# Minibinder design against a Clostridium HIT family protein

The target was a HIT family protein from an unclassified Clostridium.

Target sequence: MDKNCMYCDKGEELRQIMLPVCEIEGFPLYLMKNQTYYGRVVLACDEHIGKIAEMEEKKCSDFFHAVQKTAALMTEVFRPGQVNIGMYADKMSHLHCHITPKYPDGPDWGGIFQMNPQPPVILTDDEYENMIHKIRDAAGIYENAFKSRGDAVC

Starting binder, 63 residues: MNKNDVQAIIRTYLKRAPKQLLRMLREGAKEAGPEMRRLIERVIAATEEYMEDPSVDVRAAVQ

Backbone model:
Amino acid sequence: MDKNCMYCDKGEELRQIMLPVCEIEGFPLYLMKNQTYYGRVVLACDEHIGKIAEMEEKKCSDFFHAVQKTAALMTEVFRPGQVNIGMYADKMSHLHCHITPKYPDGPDWGGIFQMNPQPPVILTDDEYENMIHKIRDAAGIYENAFKSRGDAVC
Amino acid sequence: MNKNDVQAIIRTYLKRAPKQLLRMLREGAKEAGPEMRRLIERVIAATEEYMEDPSVDVRAAVQ
Repeated sequence: MDKNCMYCDKGEELRQIMLPVCEIEGFPLYLMKNQTYYGRVVLACDEHIGKIAEMEEKKCSDFFHAVQKTAALMTEVFRPGQVNIGMYADKMSHLHCHITPKYPDGPDWGGIFQMNPQPPVILTDDEYENMIHKIRDAAGIYENAFKSRGDAVC
Repeated sequence: MNKNDVQAIIRTYLKRAPKQLLRMLREGAKEAGPEMRRLIERVIAATEEYMEDPSVDVRAAVQ
């Protein structure tokens, strides 16, 4: 727990950049406010772990399984051409993973996604809420399948 | 695909990637019910007009 870490604090600093969506296998999922890449989300580690190389093996496996599930969820909901995945801890050491849908005629196809593209694409509150509801609804379908097998919610 | 989906992708892609917007709208139309399909087809036509004349108000077609 690090109170200077926005992912640990879950306060105003985090809320200025992204919106809480749900948890995927126990890991918090957020929708980026800057939607230059439509459907871009961040999956955060549930603990303040700063270096992927130092993760306990089981935790590492669980996190990357949740990353794969999130990419599948984004593919179902947004039907992108591909999903790009990036983890950058230079400035925010709390482990988090950008899961970025990419579209063949959309920005940066064939290249790397920008961390903070400018000018930002900011949606309305109703548009964000609609996206969040669609993600939660799709995750609920997976949640029901997990409950049939006794797995985690979301 | 609902009206909020259409409005969001217009906001995201009309100016910077109208071909991607058309791709998304056409895919959405395939699975839409009759009323929503008619709306999406109006937005497609407006987007095609916008590509010839950027003064076209594509959002108006969502009405």

All structures and binding effects described here were computed, not observed in experiments.

## The binder's N-terminus and first two helices

Step 1 combined Asn2Leu and Arg23Glu, and predicted engagement of the target waned sharply. Asn2, in the binder's opening loop, had hydrogen-bonded to target Asn130, while Arg23 in helix 2 had formed a salt bridge with target Asp105. The variant could not be placed reliably. Leucine's side chain cannot hydrogen-bond and glutamate would repel Asp105, so either swap could have been responsible.

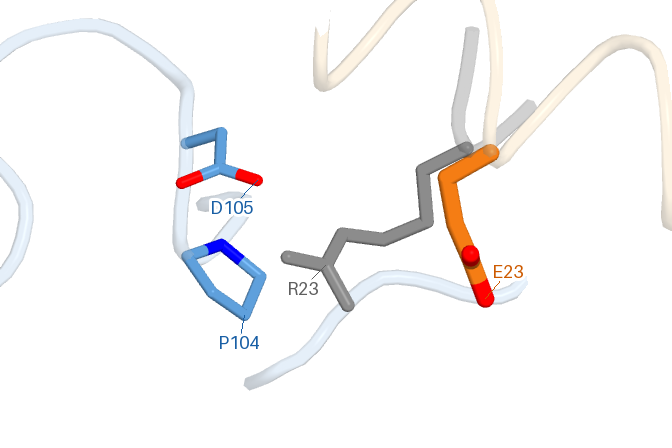
Arg23Glu beside target Pro104 and Asp105, with the old side chain in gray, the new one in orange and target residues in blue. Dashes in these pictures mark polar contacts in a single prediction; the discussion ignores those that don't recur across predictions.

In step 2, Gln20Asp with Arg23Ile greatly reduced predicted binding. Gln20, also in helix 2, had rested against target Tyr103, Asp105 and Gly106 and hydrogen-bonded to the Asp105 backbone. No dependable pose emerged. The pair brought a negative charge toward Asp105 while removing its positive partner, a plausible source of the loss.

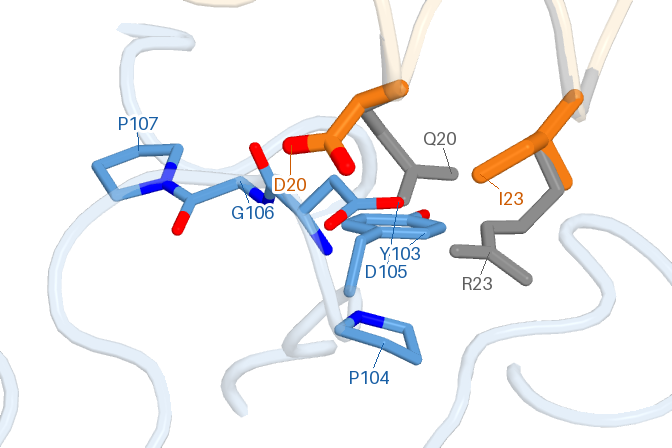
Gln20Asp and Arg23Ile overlaid on the earlier pose, with target Tyr103 through Pro107.

Step 3 tried Ala8His and Thr12Leu in helix 1: modelled binding deteriorated badly versus the parent sequence, the best design up to that point. Ala8 had sat against target Tyr38 and Glu127, and Thr12 against target Val121. Both replacements were larger and may have crowded this face, though the pose was too uncertain to show a clash.

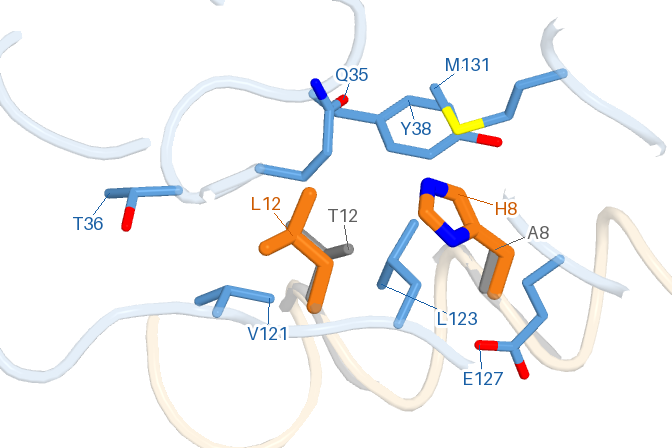
Ala8His and Thr12Leu overlaid on the earlier pose, near target Tyr38, Val121, Leu123 and Glu127.

Asn2Thr and Tyr13Ile, in step 4, left a much weaker predicted binder. Tyr13 in helix 1 had contacted target Tyr38, Tyr103 and Pro107 and hydrogen-bonded to the Tyr38 backbone. Isoleucine lacks a flat ring to lay against these residues, and threonine might not reach target Asn130 as Asn2 had. With no trustworthy pose, both explanations remained open.

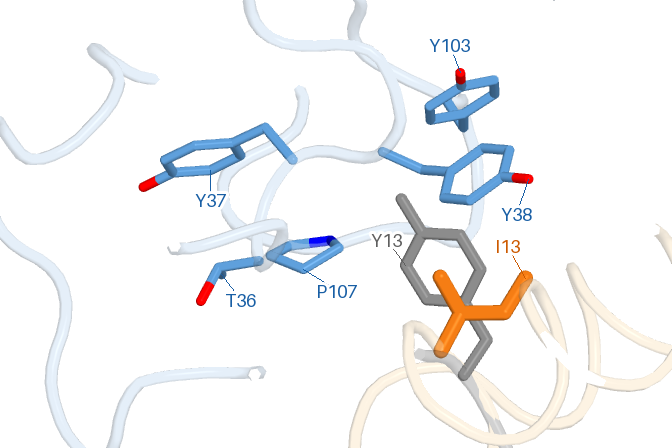
Tyr13Ile among target Tyr37, Tyr38, Tyr103 and Pro107.

In step 5, Met24Lys and Glu27Pro produced far looser computed binding than the parent sequence. Met24 had leaned on target Tyr103, whereas Glu27 had no lasting target contact. The variant found no settled position. Lysine put a charge at a nonpolar contact, and proline, which cannot donate a backbone hydrogen bond, may have distorted helix 2.

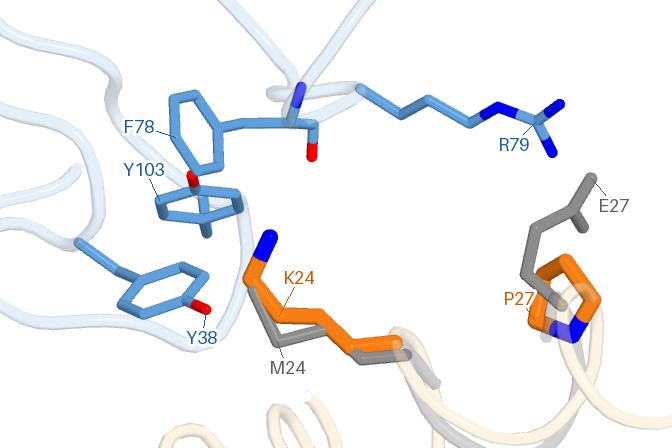
Met24Lys and Glu27Pro overlaid on the earlier pose, with target Tyr38, Phe78, Arg79 and Tyr103.

## Around target Tyr38, Arg79 and Glu127

With Ile9Tyr and Glu31Tyr in step 6, predicted engagement persisted essentially unchanged, and the parent sequence was kept. Tyr9 in helix 1 lay against target Tyr38, as isoleucine had. Tyr31 in helix 2 gave up the salt bridge to target Arg79 and found no regular partner. Binder Tyr13 also lost target Pro107, and binder Met24 lost target Tyr103. The salt bridge therefore seemed dispensable, unless Tyr9 had compensated for it.

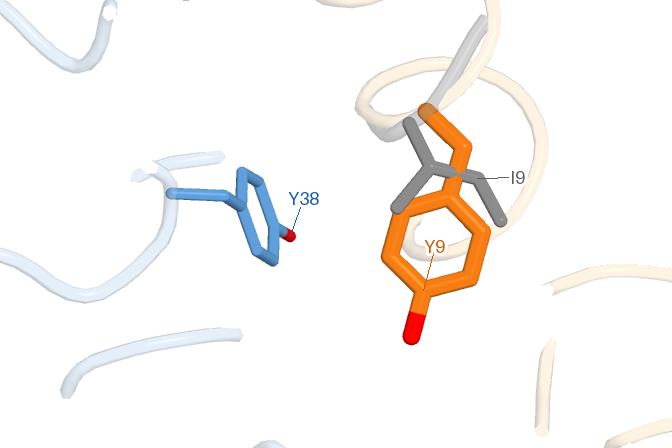
Ile9Tyr beside target Tyr38.

In step 7, Arg11Lys alone reduced predicted binding. Arg11 in helix 1 had both packed against target Leu123 and paired with target Glu127. Lysine preserved the charge, yet the complex could no longer be modelled with confidence. Arginine's longer reach and broad guanidinium group probably mattered for serving both neighbors.

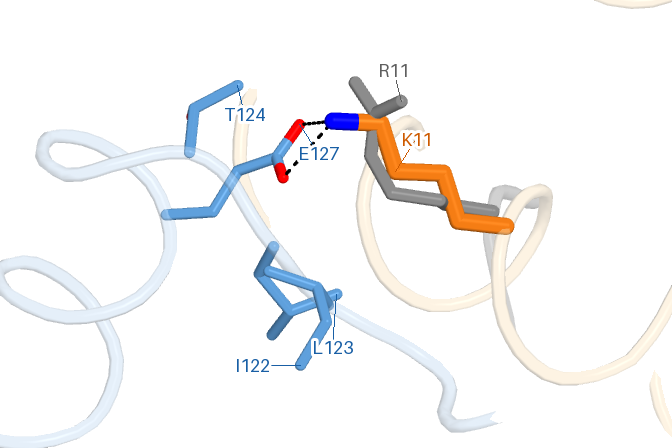
Arg11Lys with target Ile122, Leu123, Thr124 and Glu127.

Step 8 paired Ala8Ile with Lys15Arg: computed binding fell far below that of the parent sequence, and the binder's placement was uncertain. Lys15 in helix 1 had made no persistent target contact, and its swap kept the charge. Suspicion thus fell on the branched isoleucine, in the space that alanine had occupied between target Tyr38 and Glu127.

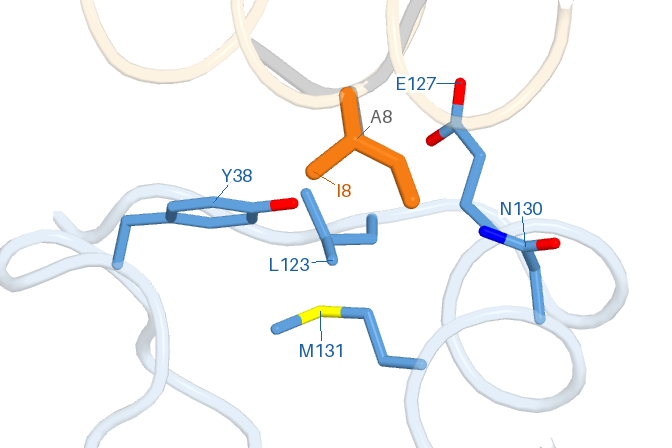
Ala8Ile with target Tyr38, Leu123, Glu127, Asn130 and Met131.

## The target's Asp105 loop and Asn130 helix

Gln20Met and Glu31Lys, in step 9, left the binder much weaker in prediction, without a credible pose. Methionine resembles glutamine in size but cannot reproduce its hydrogen bond to the target's Asp105 backbone. Lys31 put a positive charge where glutamate had paired with target Arg79, potentially a harsher change than the neutral tyrosine of step 6. Their effects could not be separated.

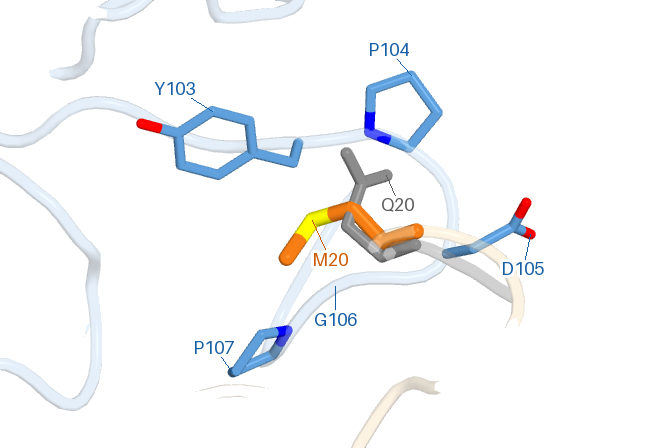
Gln20Met against target Tyr103 through Pro107.

In step 10, Asp5Glu and Gln20Asn produced far looser modelled binding than the parent sequence. Asp5 in helix 1 had hydrogen-bonded to target Asn130 and made both close contact and a salt bridge with target Lys134. Each swap kept its functional group and changed the length by one carbon. No convincing pose resulted, suggesting that reach mattered at one or both sites.

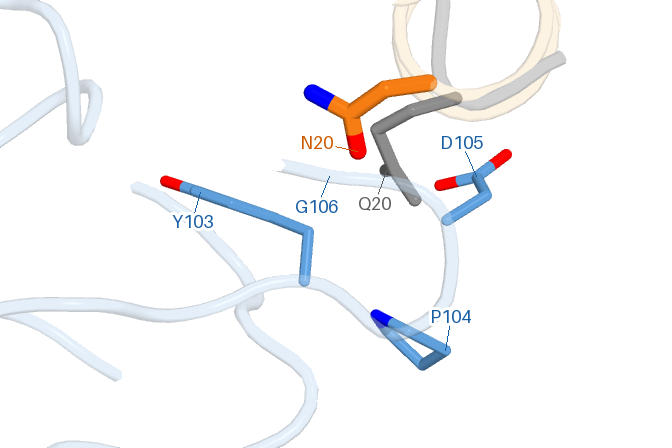
Gln20Asn beside target Tyr103, Pro104, Asp105 and Gly106.

Step 11 tested Gln20Arg by itself, and predicted engagement waned steeply. A positive charge near target Asp105 might seem attractive, but the variant had no well-defined pose. Glutamine's neutral amide apparently fitted the target's loop backbone in a way that the longer, charged arginine could not.

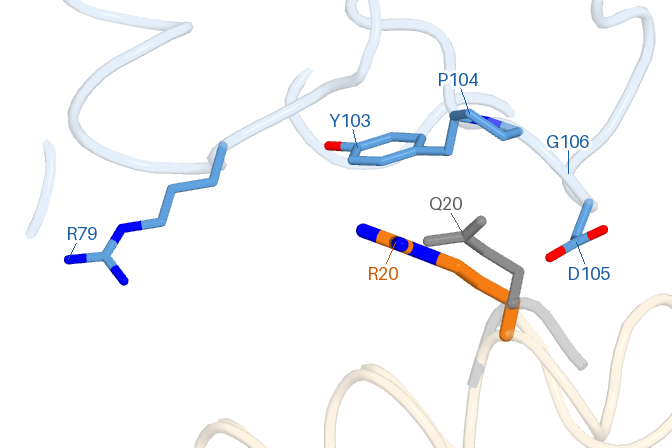
Gln20Arg with target Arg79 and Tyr103 through Gly106.

In step 12, Ala8Leu with Lys19Arg strongly reduced predicted binding and left the pose unresolved. Lys19 in helix 2 had rested on target Asp105, and arginine retained its charge. Leucine, like histidine and isoleucine before it, added bulk beside target Tyr38 and Glu127. The pattern pointed to limited room at binder position 8, although each of those variants carried a second swap.

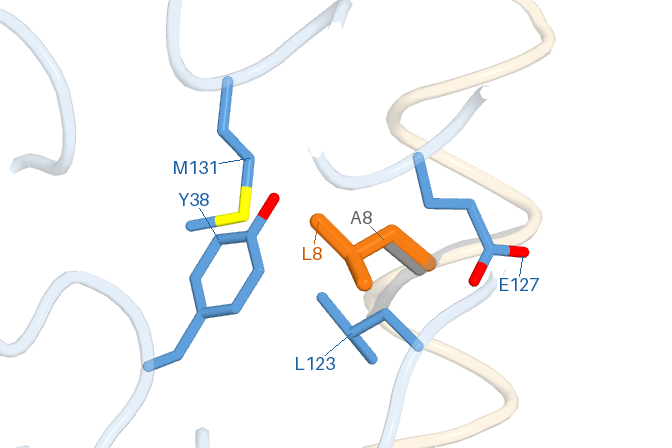
Ala8Leu overlaid on the earlier pose, with target Tyr38, Leu123, Glu127 and Met131.

## Helix 1 and the surrounding target surface

Step 13 introduced Gln7Lys and Met36Glu: predicted binding improved, and this variant became the parent sequence. Gln7 in helix 1 had only grazed target Glu127, whereas Lys7 packed against it. Opposite charges may have helped, though no salt bridge appeared. Binder position 36, in helix 3, had no sustained target contact before or after, but an indirect contribution could not be excluded.

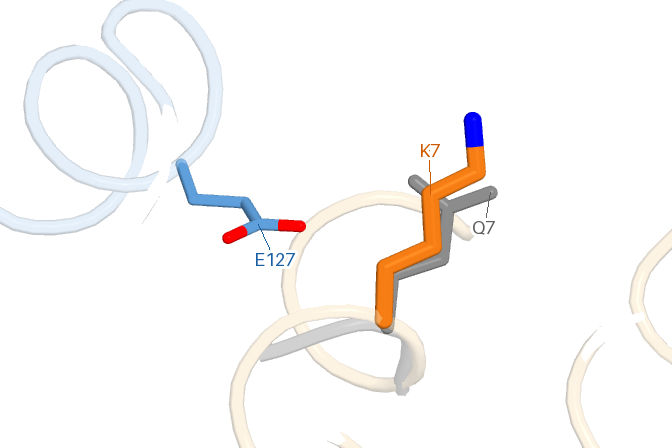
Gln7Lys beside target Glu127.

Tyr13Phe, in step 14, left a stronger predicted binder and was carried forward. Removing the hydroxyl cost the hydrogen bond to the target's Tyr38 backbone, and the ring went from contacting target Tyr38 and Pro107 to contacting Tyr38 and Tyr103. Binder Asn4 gained target Asp126, while binder Thr12 and Met24 lost target Val121 and Tyr103, respectively. Seating the ring among aromatic neighbors was apparently worth more than the hydrogen bond.

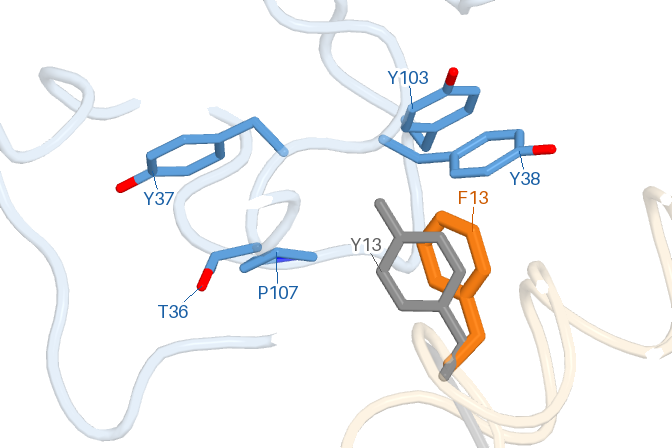
Tyr13Phe among target Tyr37, Tyr38, Tyr103 and Pro107.

In step 15, Thr12Trp and Gln20Tyr produced much looser computed binding than the parent sequence. Thr12 had touched only target Tyr38, but Trp12 spread over target Thr36 through Tyr38, Tyr103 and Pro107 and hydrogen-bonded to the Gln35 backbone. Tyr20 kept contact with target Tyr103 and reached the backbone of target Arg79 through Gly81.

The binder shifted, gaining contacts from its Arg16 to target Val121 and from its Ala17 and Lys19 to target Asp105. Meanwhile, binder Asn2 and Asn4 lost their hold on target Asn130, and Asn4 left target Asp126. The large rings seemed to have pried the binder's N-terminal end away, at a cost that the new contacts did not repay.

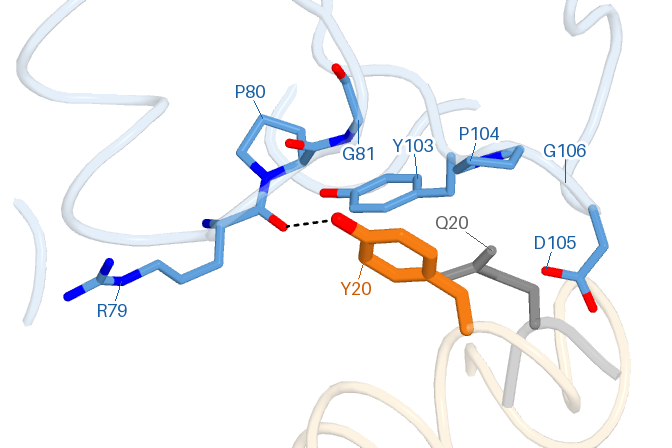
Gln20Tyr with target Arg79 through Gly81 and Tyr103 through Gly106.

With Arg11Tyr and Thr12Ile in step 16, predicted engagement waned drastically, and no reliable pose was found. Tyrosine could not replace arginine's salt bridge to target Glu127, while isoleucine made the contact with target Tyr38 more hydrophobic. Given the response to Arg11Lys, losing arginine was the likelier cause.

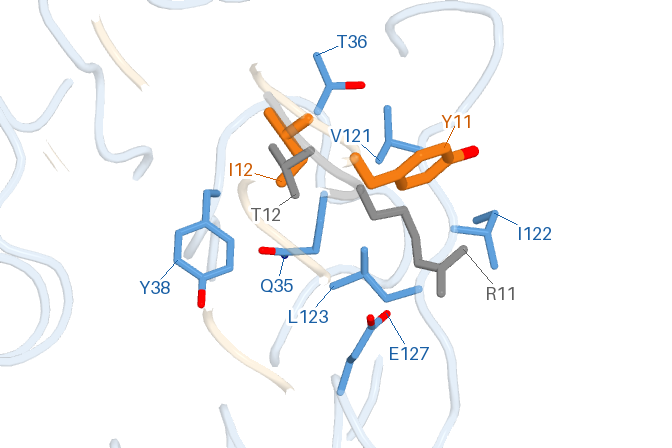
Arg11Tyr and Thr12Ile near target Tyr38, Val121, Leu123 and Glu127.

In step 17, Asn4Leu with Thr12Ile boosted predicted binding, and both swaps joined the parent sequence. Leu4 in helix 1 kept asparagine's contacts with target Asp126 and Asn130. Ile12 extended beyond target Tyr38 to Val121 and Leu123, although binder Ala8 lost touch with Tyr38. Isoleucine keeps threonine's branched shape and plausibly filled this nonpolar patch better, but Leu4 may have shared the credit. The result also pointed to Arg11Tyr as the problem in step 16.

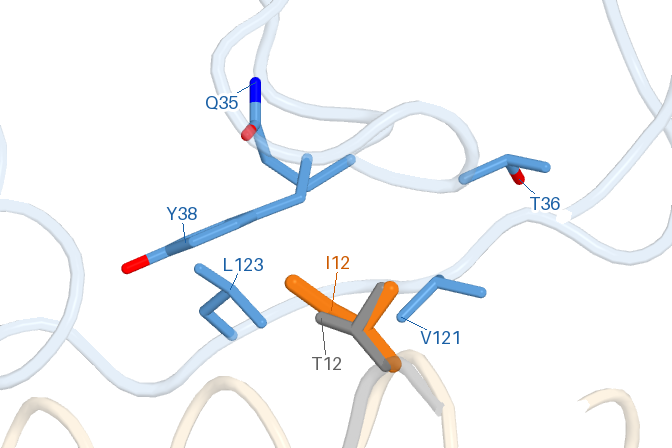
Thr12Ile with target Tyr38, Val121 and Leu123.

Step 18 combined Arg11Glu and Phe13Tyr: modelled binding deteriorated severely versus the parent sequence. Glu11 still touched target Leu123, but it lost the salt bridge and brought a like charge near target Glu127. Phe13 had by then been contacting target Tyr38, Tyr103 and Pro107, whereas Tyr13 kept only Tyr38. Binder Met24 regained target Tyr103. Earlier single swaps suggested that both changes hurt.

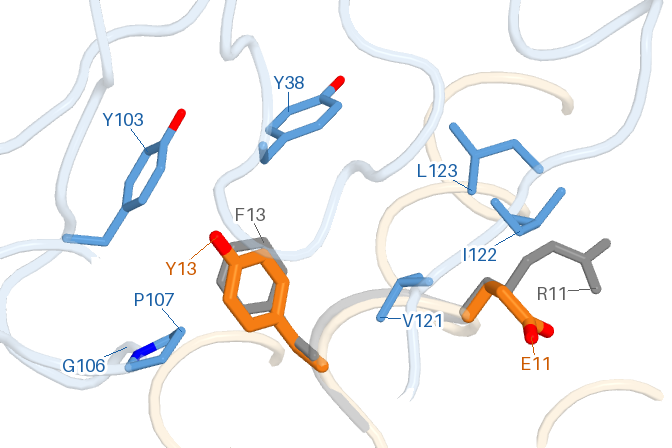
Phe13Tyr and Arg11Glu with target Tyr38, Tyr103, Pro107, Val121 and Leu123.

## The interface as a whole

The best design came from step 17 and carried Asn4Leu, Gln7Lys, Thr12Ile, Tyr13Phe and Met36Glu. It was predicted to bind far better than the starting binder, with a confidently modelled interface.

Final sequence: MNKLDVKAIIRIFLKRAPKQLLRMLREGAKEAGPEERRLIERVIAATEEYMEDPSVDVRAAVQ

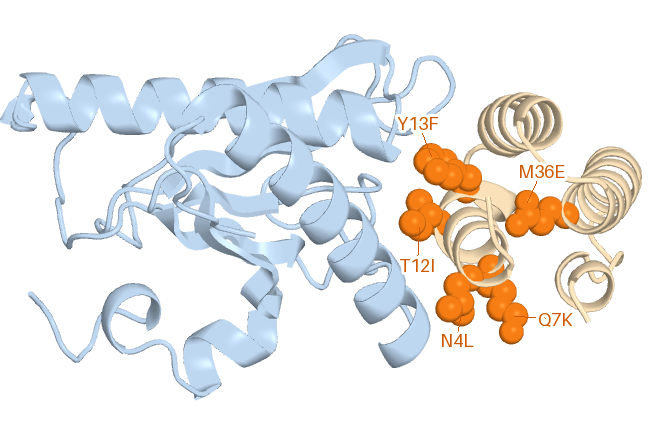
The final complex, with the target in pale blue, the binder in pale orange and the side chains that differ from the start as orange spheres.

The predictions favored a nonpolar center on binder helix 1: Ile9 on target Tyr38, Ile12 across target Tyr38, Val121 and Leu123, and Phe13 among target Tyr38, Tyr103 and Pro107. Binder Met24 also rested on Tyr38 in the final model. Leu4 and Lys7 arrived in favorable pairs, but neither was tested alone, and the Lys7 contact was not evident in that model.

Around this center, the predictions favored specific polar side chains. The clearest cases were binder Arg11, against target Leu123 and Glu127, and binder Gln20, on the target's Asp105 backbone. Paired swaps gave weaker support for keeping binder Asn2 on target Asn130, Asp5 on target Asn130 and Lys134, and Arg23 on target Asp105. Binder Glu31's salt bridge to target Arg79 looked more negotiable.

The predictions argued against replacing Arg11 or Gln20, enlarging Ala8, putting proline into helix 2, facing target charges with like charges, or adding large rings at binder positions 12 and 20 together. They favored modest changes that filled the nonpolar center while keeping the polar contacts at both ends in place.